Client: The target is an ArsR/SmtB family transcription factor from the Terrabacteria group: MEIASEIFRMLSDPTRIRIILALRMGELSVNHIADIVDKSPAAVSQHLAKMRLGKLVEARRHGTTMFYTLADEHATHLVTEAVFQAEHALDDAPRHHAIEHAAE

The starting nanobody, numbered sequentially along its chain, is: QVQLQESGGGLVQAGESLRLSCAASGGTSSINWMGWFRQAPGKEREFVASIKLSTGNAYAMDFVKGRFTISRDNSKNTLYLQMNSLKPEDTAVYYCAASGESYGALLSSLYNYWGQGTQVTVSS

Here is the predicted structure of the unmutated complex.
Amino acid sequence: MEIASEIFRMLSDPTRIRIILALRMGELSVNHIADIVDKSPAAVSQHLAKMRLGKLVEARRHGTTMFYTLADEHATHLVTEAVFQAEHALDDAPRHHAIEHAAE
Amino acid sequence: QVQLQESGGGLVQAGESLRLSCAASGGTSSINWMGWFRQAPGKEREFVASIKLSTGNAYAMDFVKGRFTISRDNSKNTLYLQMNSLKPEDTAVYYCAASGESYGALLSSLYNYWGQGTQVTVSS
């Protein structure tokens, strides 16, 4: 239970959720992650450092630039399911209606 | 309201190229992200690539990197997807989408506006 609690604590930050979702595209630099999640590179670097210690992401150097990938397939699935469930809850609000995204 | 119209789909042989276009019209000043999604028969819609309009930076899934290039015409509200080295698994309906959200446009639920889709079929 203690280990599982720490995983949920790591995943409870909205910016970290957005970082995980961005990294589903594949390997990204800090600057590209920052652009996608609409945060400063410094803020993103601080999140990535914590996520790397928690083994949620891995880092690789390519020249002078650090690149990141997802390291934990189960944590990624947890985030995806949590976001999916939150979208259903928010779609009961006036702002968004999930069925409006159905194409065809 | 924002309206999106895709074009350029069709039937091609494996290894060939195709260029999709998406014309955006209406109140487009509130759009921050534009992108492409695709849906193969019996599968869920999946993200392909997007571009952040304020920066012009483009992002794509690893499985299409090096083969697909997303771009935008600076003089028009037109989004392109250049698809090279096409494979049968690229067969899908391709949808243009636009989002008013300021962050991360990989998730289809963040996109407020959708086109009707254009069929791409890649035969072996």

Consultant: Every structure and outcome here is computed by prediction, and none has been measured.

Client: The first round changes the nanobody's Tyr59 to Trp, Gly104 to Asp and Leu106 to Ile. What happens?

Consultant: Tyr59, in CDR2, lies against target Met25, His32, Asp35 and Ile36 and hydrogen bonds to that aspartate. In CDR3, Gly104 makes a backbone hydrogen bond with target Ile36, while Leu106 rests on target Leu21 and Arg24. The predicted effect is strongly negative, so the starting design remains the running best. No reliable binding arrangement emerges. Extra bulk at 59 or 104 may crowd the target helix, but the mutations cannot be separated.

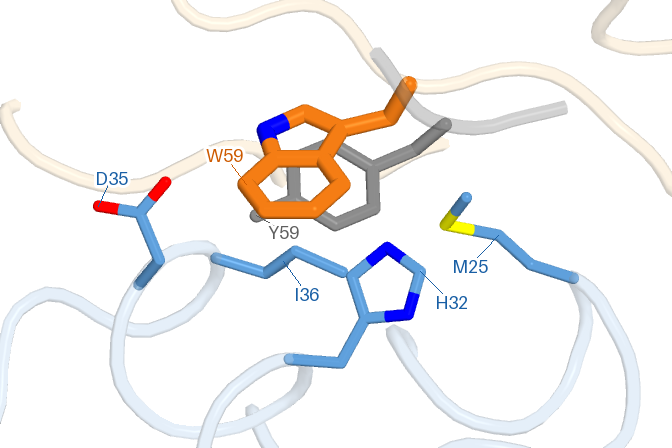
Tyr59 to Trp beside target Met25, His32, Asp35 and Ile36, with the old side chain gray, the new one orange and the target's residues blue. Here and below, any dashes link polar atoms that lie close in one sampled model; the text follows the consensus of the predictions, so the two can differ.

Client: What about Tyr59 to Phe, Glu101 to Ala and Ser102 to Ala?

Consultant: Tyr59 hydrogen bonds to target Asp35, and Ser102 in CDR3 to target Asp38. Glu101 has no consistent partner. Here the predicted effect is negative. The nanobody shifts, Phe59 keeps the other three neighbours, and Ala102 touches target Asp38. Both hydrogen bonds vanish with the hydroxyls, suggesting that these carboxylates prefer donors nearby.

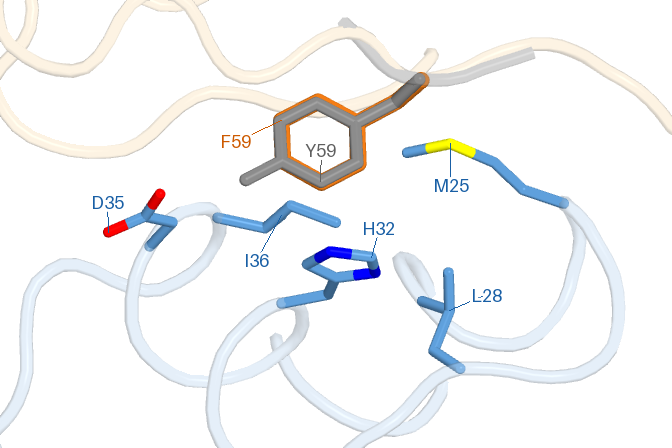
Tyr59 to Phe among target Met25, Leu28, His32, Asp35 and Ile36.

Client: And Asn57 to Leu with Ser102 to Asn?

Consultant: Asn57, in CDR2, hydrogen bonds to target Asp35, as Ser102 does to target Asp38. The pair has a negative predicted effect. In a shifted complex, Leu57 only grazes its aspartate and Asn102 touches its own without bonding. A leucine side chain cannot donate a hydrogen bond, and asparagine may have an unsuitable reach for replacing serine.

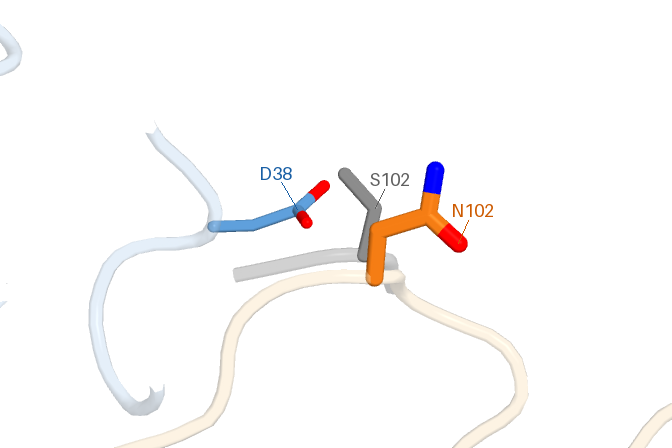
Ser102 to Asn next to target Asp38.

Client: How do Lys52 to Leu and Tyr59 to Lys fare?

Consultant: Lys52, in CDR2, forms salt bridges with target Asp35 and Asp38 and bonds to the former's backbone. Tyr59 covers the patch around target Met25 and Ile36. The predicted effect is large and negative, with no dependable placement of the nanobody. Leucine cannot form those bridges, and lysine at 59 probably makes a poor substitute for a flat ring.

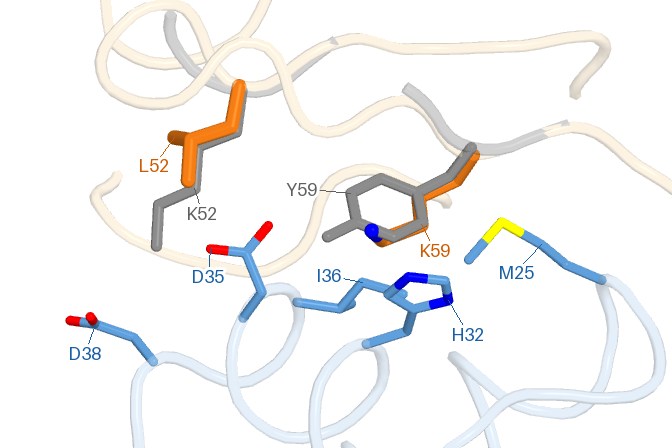
Tyr59 to Lys and Lys52 to Leu, overlaid on the earlier pose, with target Met25, His32, Asp35, Ile36 and Asp38.

Client: What comes of Tyr59 to Phe with Tyr111 to Ser?

Consultant: Tyr59 offers its hydroxyl to target Asp35, whereas Tyr111, in CDR3, makes no lasting target contact. The prediction shows a strongly negative effect and no trustworthy complex. Phe59 still allows docking in the second round, so Tyr111 might support the shape of its loop, though the contacts do not establish that.

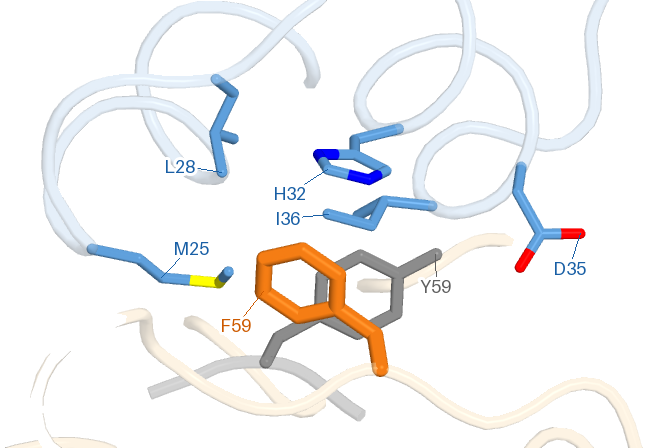
Tyr59 to Phe facing target Met25, Leu28, His32, Asp35 and Ile36.

Client: Next come Asn57 to Leu, Tyr59 to Trp and Leu106 to Gln.

Consultant: Asn57 and Tyr59 both bond to target Asp35, and Leu106 leans on target Leu21 and Arg24. Together these mutations have a strongly negative predicted effect, leaving the binding geometry uncertain. They plausibly disturb the aspartate's partners while putting a polar amide against a greasy patch.

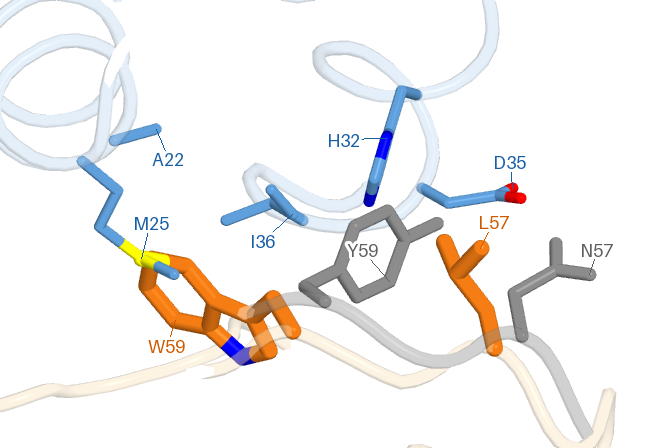
Tyr59 to Trp and Asn57 to Leu near target Met25, His32, Asp35 and Ile36.

Client: What about Tyr103 to Glu, Ser109 to His and Asn112 to Ile, all in CDR3?

Consultant: Tyr103 lies against target Arg18 and Val37, Ser109 hydrogen bonds to target Glu87, and Asn112 has no regular partner. The predicted effect is negative. Yet Glu103 keeps both neighbours and adds a salt bridge to the arginine, while His109 retains the hydrogen bond. As the nanobody moves, its Lys52 and Ala105 also gain packing against target Asp35 and Ile36, respectively. The contacts do not explain this result.

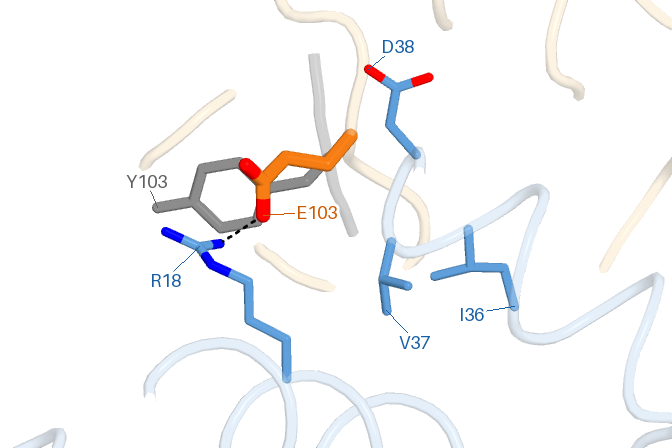
Tyr103 to Glu with target Arg18, Ile36, Val37 and Asp38.

Client: And Lys52 to Pro, Tyr59 to Phe and Leu107 to Arg?

Consultant: Lys52 bridges target Asp35 and Asp38, Tyr59 bonds to the former, and Leu107 in CDR3 just brushes target Val83 and Glu87. A large negative effect is predicted, with no settled binding mode. Removing two partners of target Asp35 is a likely contributor, and proline could also distort CDR2.

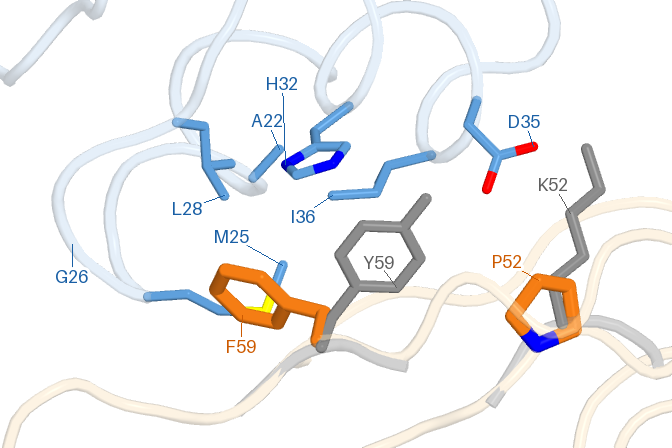
Tyr59 to Phe and Lys52 to Pro, superimposed on the earlier pose, near target Met25, His32, Asp35 and Ile36.

Client: What do Lys52 to Gln and Gly104 to Asp do?

Consultant: Lys52 pairs with the two target aspartates, and Gly104 meets target Ile36 backbone to backbone. This round's predicted effect is strongly negative, and the new contacts cannot be assigned reliably. Removing a positive charge and adding a negative one probably suits this acidic surface poorly.

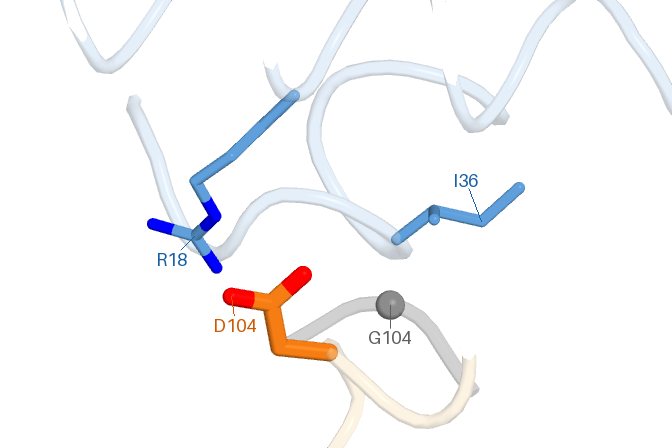
Gly104 to Asp beside target Arg18 and Ile36.

Client: How about Glu101 to Trp, Ser102 to Asn and Leu106 to Tyr?

Consultant: Glu101 has no stable contact, Ser102 bonds to target Asp38, and Leu106 sits against target Leu21 and Arg24. The predicted effect comes out negative. Trp101 reaches target His96, and Tyr106 keeps its neighbours and adds a hydrogen bond to the arginine. However, Asn102 makes no bond to the aspartate, and the nanobody shifts, its framework Met61 leaving target Arg24. Those losses may outweigh the gains.

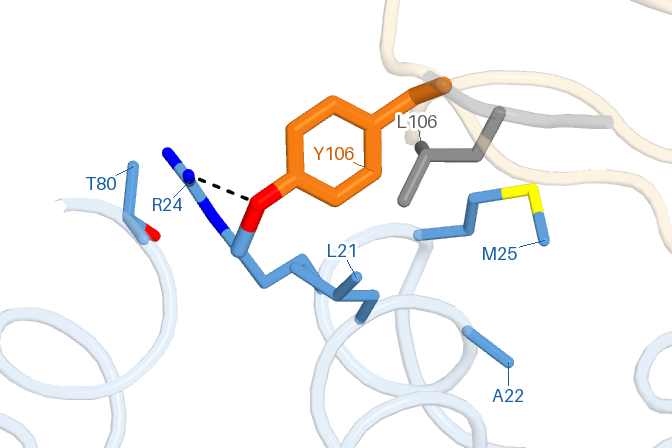
Leu106 to Tyr among target Leu21, Ala22, Arg24, Met25 and Thr80.

Client: What follows from Tyr59 to Phe with Ser109 to Tyr?

Consultant: The original residues hydrogen bond to target Asp35 and Glu87, respectively. Replacing them has a negative predicted effect. In the shifted complex, Phe59 still covers target Met25, His32 and Ile36, and Tyr109 lies against target Val83 and Glu87. Both hydrogen bonds are gone, and the added packing apparently fails to compensate.

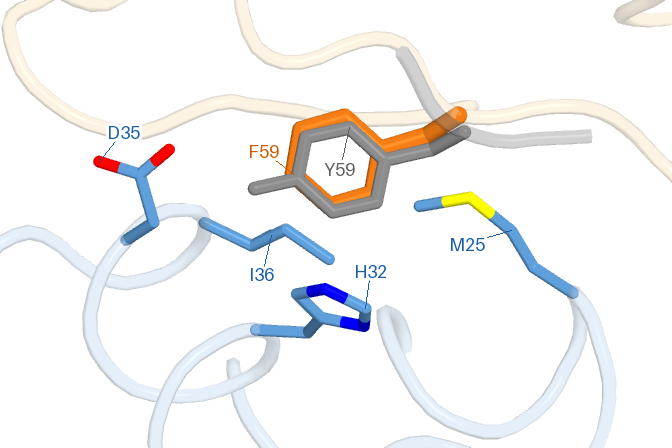
Tyr59 to Phe against target Met25, His32, Asp35 and Ile36.

Client: And Gly100 to Leu with Leu106 to Ile?

Consultant: Gly100, in CDR3, has no consistent target contact, and Leu106 touches target Leu21 and Arg24. The predicted effect is positive, and both mutations enter the running best. The nanobody repositions, with Ile106 against target Arg24 and Met25, while Leu100 finds no regular partner. Isoleucine may fit this patch better, or replacing flexible glycine may steady the loop. Neither can take the credit alone.

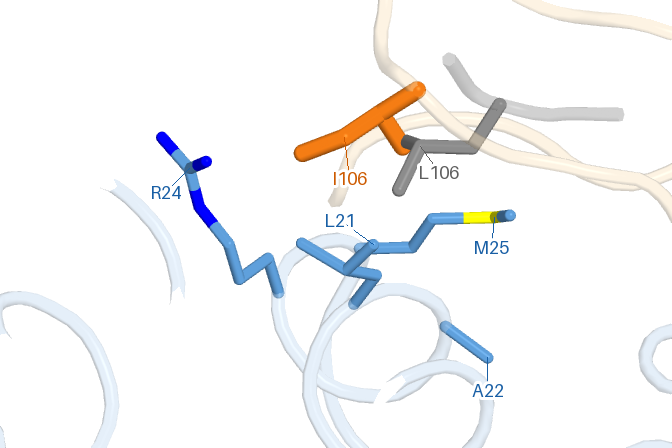
Leu106 to Ile beside target Leu21, Ala22, Arg24 and Met25.

Client: On that design, what do Thr55 to Tyr and Ser109 to Asn do?

Consultant: Thr55, in CDR2, bonds to target Asp35 in the starting design but now only skims it. Ser109 touches and bonds to target Glu87. Against the new running best, the predicted effect is negative. The complex shifts, Tyr55 remains marginal, and Asn109 merely brushes target Val83, Phe84 and Glu87. The lost hydrogen bond is a plausible cost.

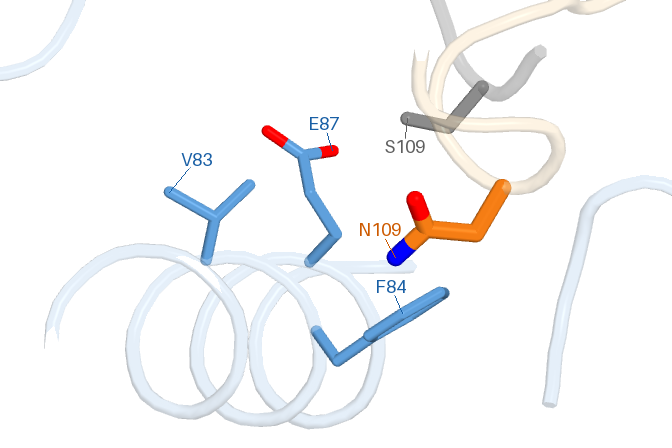
Ser109 to Asn near target Val83, Phe84 and Glu87.

Client: What about Trp33 to Asn and Leu107 to Lys?

Consultant: Trp33, in CDR1, rests on target Ile36, and in the running best Leu107 nestles against target Leu21 and Val83. The predicted effect is strongly negative, and no convincing complex forms. Polar replacements probably cover these hydrophobic spots poorly.

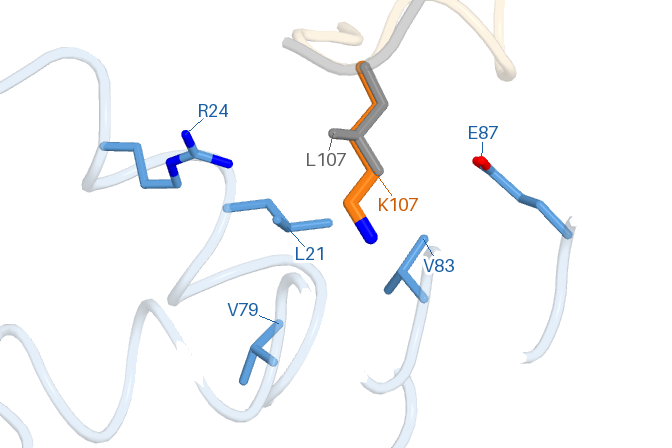
Leu107 to Lys, overlaid on the earlier pose, with target Leu21, Arg24, Val79, Val83 and Glu87.

Client: How do Ser102 to Asp and Gly104 to Ser fare?

Consultant: Ser102 touches and bonds to target Asp38, and Gly104 holds the backbone of target Ile36. A negative effect is predicted. Ser104 preserves the backbone bond, but Asp102 puts a carboxylate beside the target's aspartate, so repulsion likely replaces a favorable hydrogen bond.

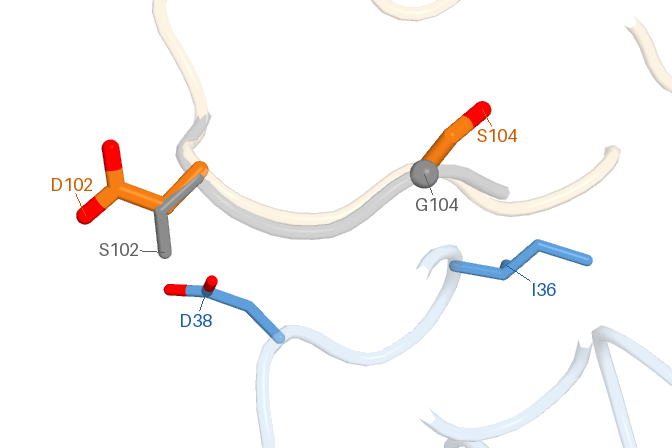
Ser102 to Asp and Gly104 to Ser alongside target Ile36 and Asp38.

Client: And Trp33 to Asp, Glu101 to Asn and Leu107 to Val?

Consultant: Trp33 covers target Ile36, Glu101 now touches target His97, and Leu107 meets target Leu21 and Val83. The predicted effect is negative by a wide margin, with the nanobody's placement unresolved. Trading a large ring for an acid near an acidic helix may be costly, and valine has less reach than leucine.

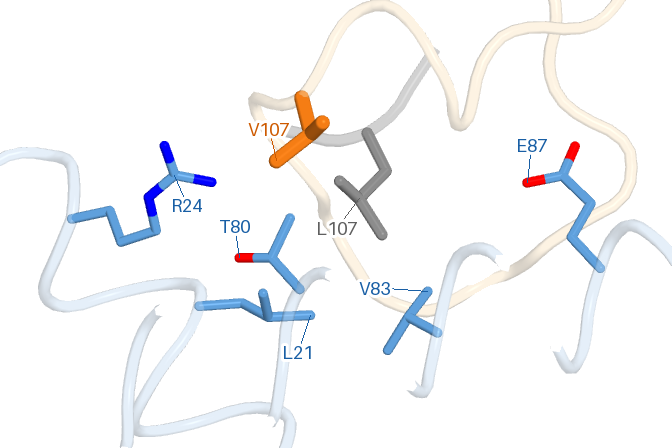
Leu107 to Val among target Leu21, Arg24, Thr80, Val83 and Glu87.

Client: What happens with Asn32 to Lys, Thr55 to Ser and Ile106 to Pro?

Consultant: Asn32, in CDR1, has no lasting target contact, Thr55 skims target Asp35, and Ile106 lies against target Arg24 and Met25. The predicted effect is positive, so all three join the running best. The nanobody shifts, Ser55 hydrogen bonds to target Asp35, and Lys52 gains packing there. Pro106 retains only target Met25, Leu107 leaves target Leu21, and Lys32 has no steady partner. The restored bond or a stiffer CDR3 could explain the gain, but no mutation is isolated.

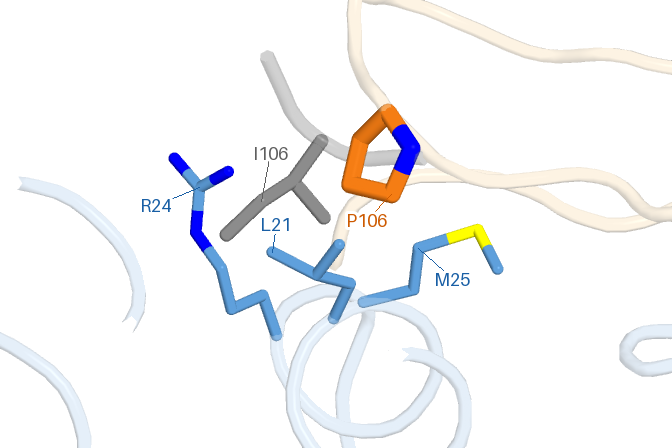
Ile106 to Pro beside target Leu21, Arg24 and Met25.

Client: Which design is best overall?

Consultant: It carries Asn32 to Lys, Thr55 to Ser, Gly100 to Leu and Leu106 to Pro, the last by way of isoleucine. Relative to the start, the predicted effect is strongly positive, and the interface is modelled with confidence.

Its sequence is: QVQLQESGGGLVQAGESLRLSCAASGGTSSIKWMGWFRQAPGKEREFVASIKLSSGNAYAMDFVKGRFTISRDNSKNTLYLQMNSLKPEDTAVYYCAASLESYGAPLSSLYNYWGQGTQVTVSS

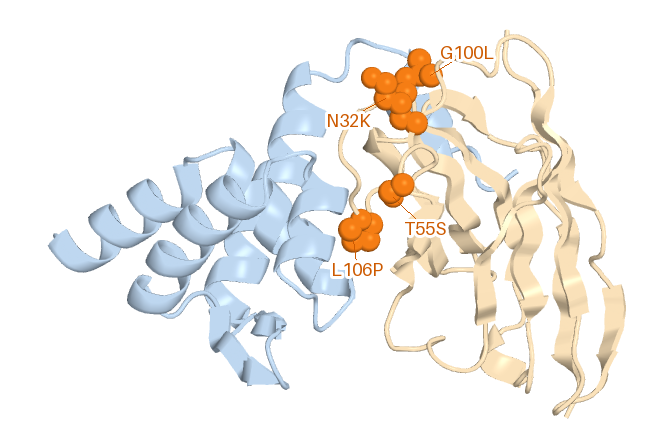
The whole final complex, with the target pale blue, the nanobody pale orange and side chains that differ from the start as orange spheres.

Client: So what does this target want from a binder?

Consultant: The mutations always come in groups, so the lessons are inferences. Around target Asp35 and Asp38, the predictions favor a positive charge at binder position 52 and hydrogen bond donors of suitable reach: Ser55, Asn57, Tyr59 and Ser102. Binder Ser109 serves target Glu87 similarly.

They also favor hydrophobic cover nearby. The binder's Trp33 and Tyr59 meet target Ile36, its Phe47, Tyr59 and Met61 surround target Met25, and its Tyr103 lies on target Arg18 and Val37. In CDR3, the favored design keeps Gly104 for the backbone bond, a compact nonpolar residue at 106 and leucine at 107.

The predictions disfavor combinations that remove Lys52, Tyr59 or Trp33, put acids at binder positions 102 to 104, or place a positive charge at 107. They also count against giving up a hydrogen bond to a target carboxylate in exchange for a bulkier side chain at that spot.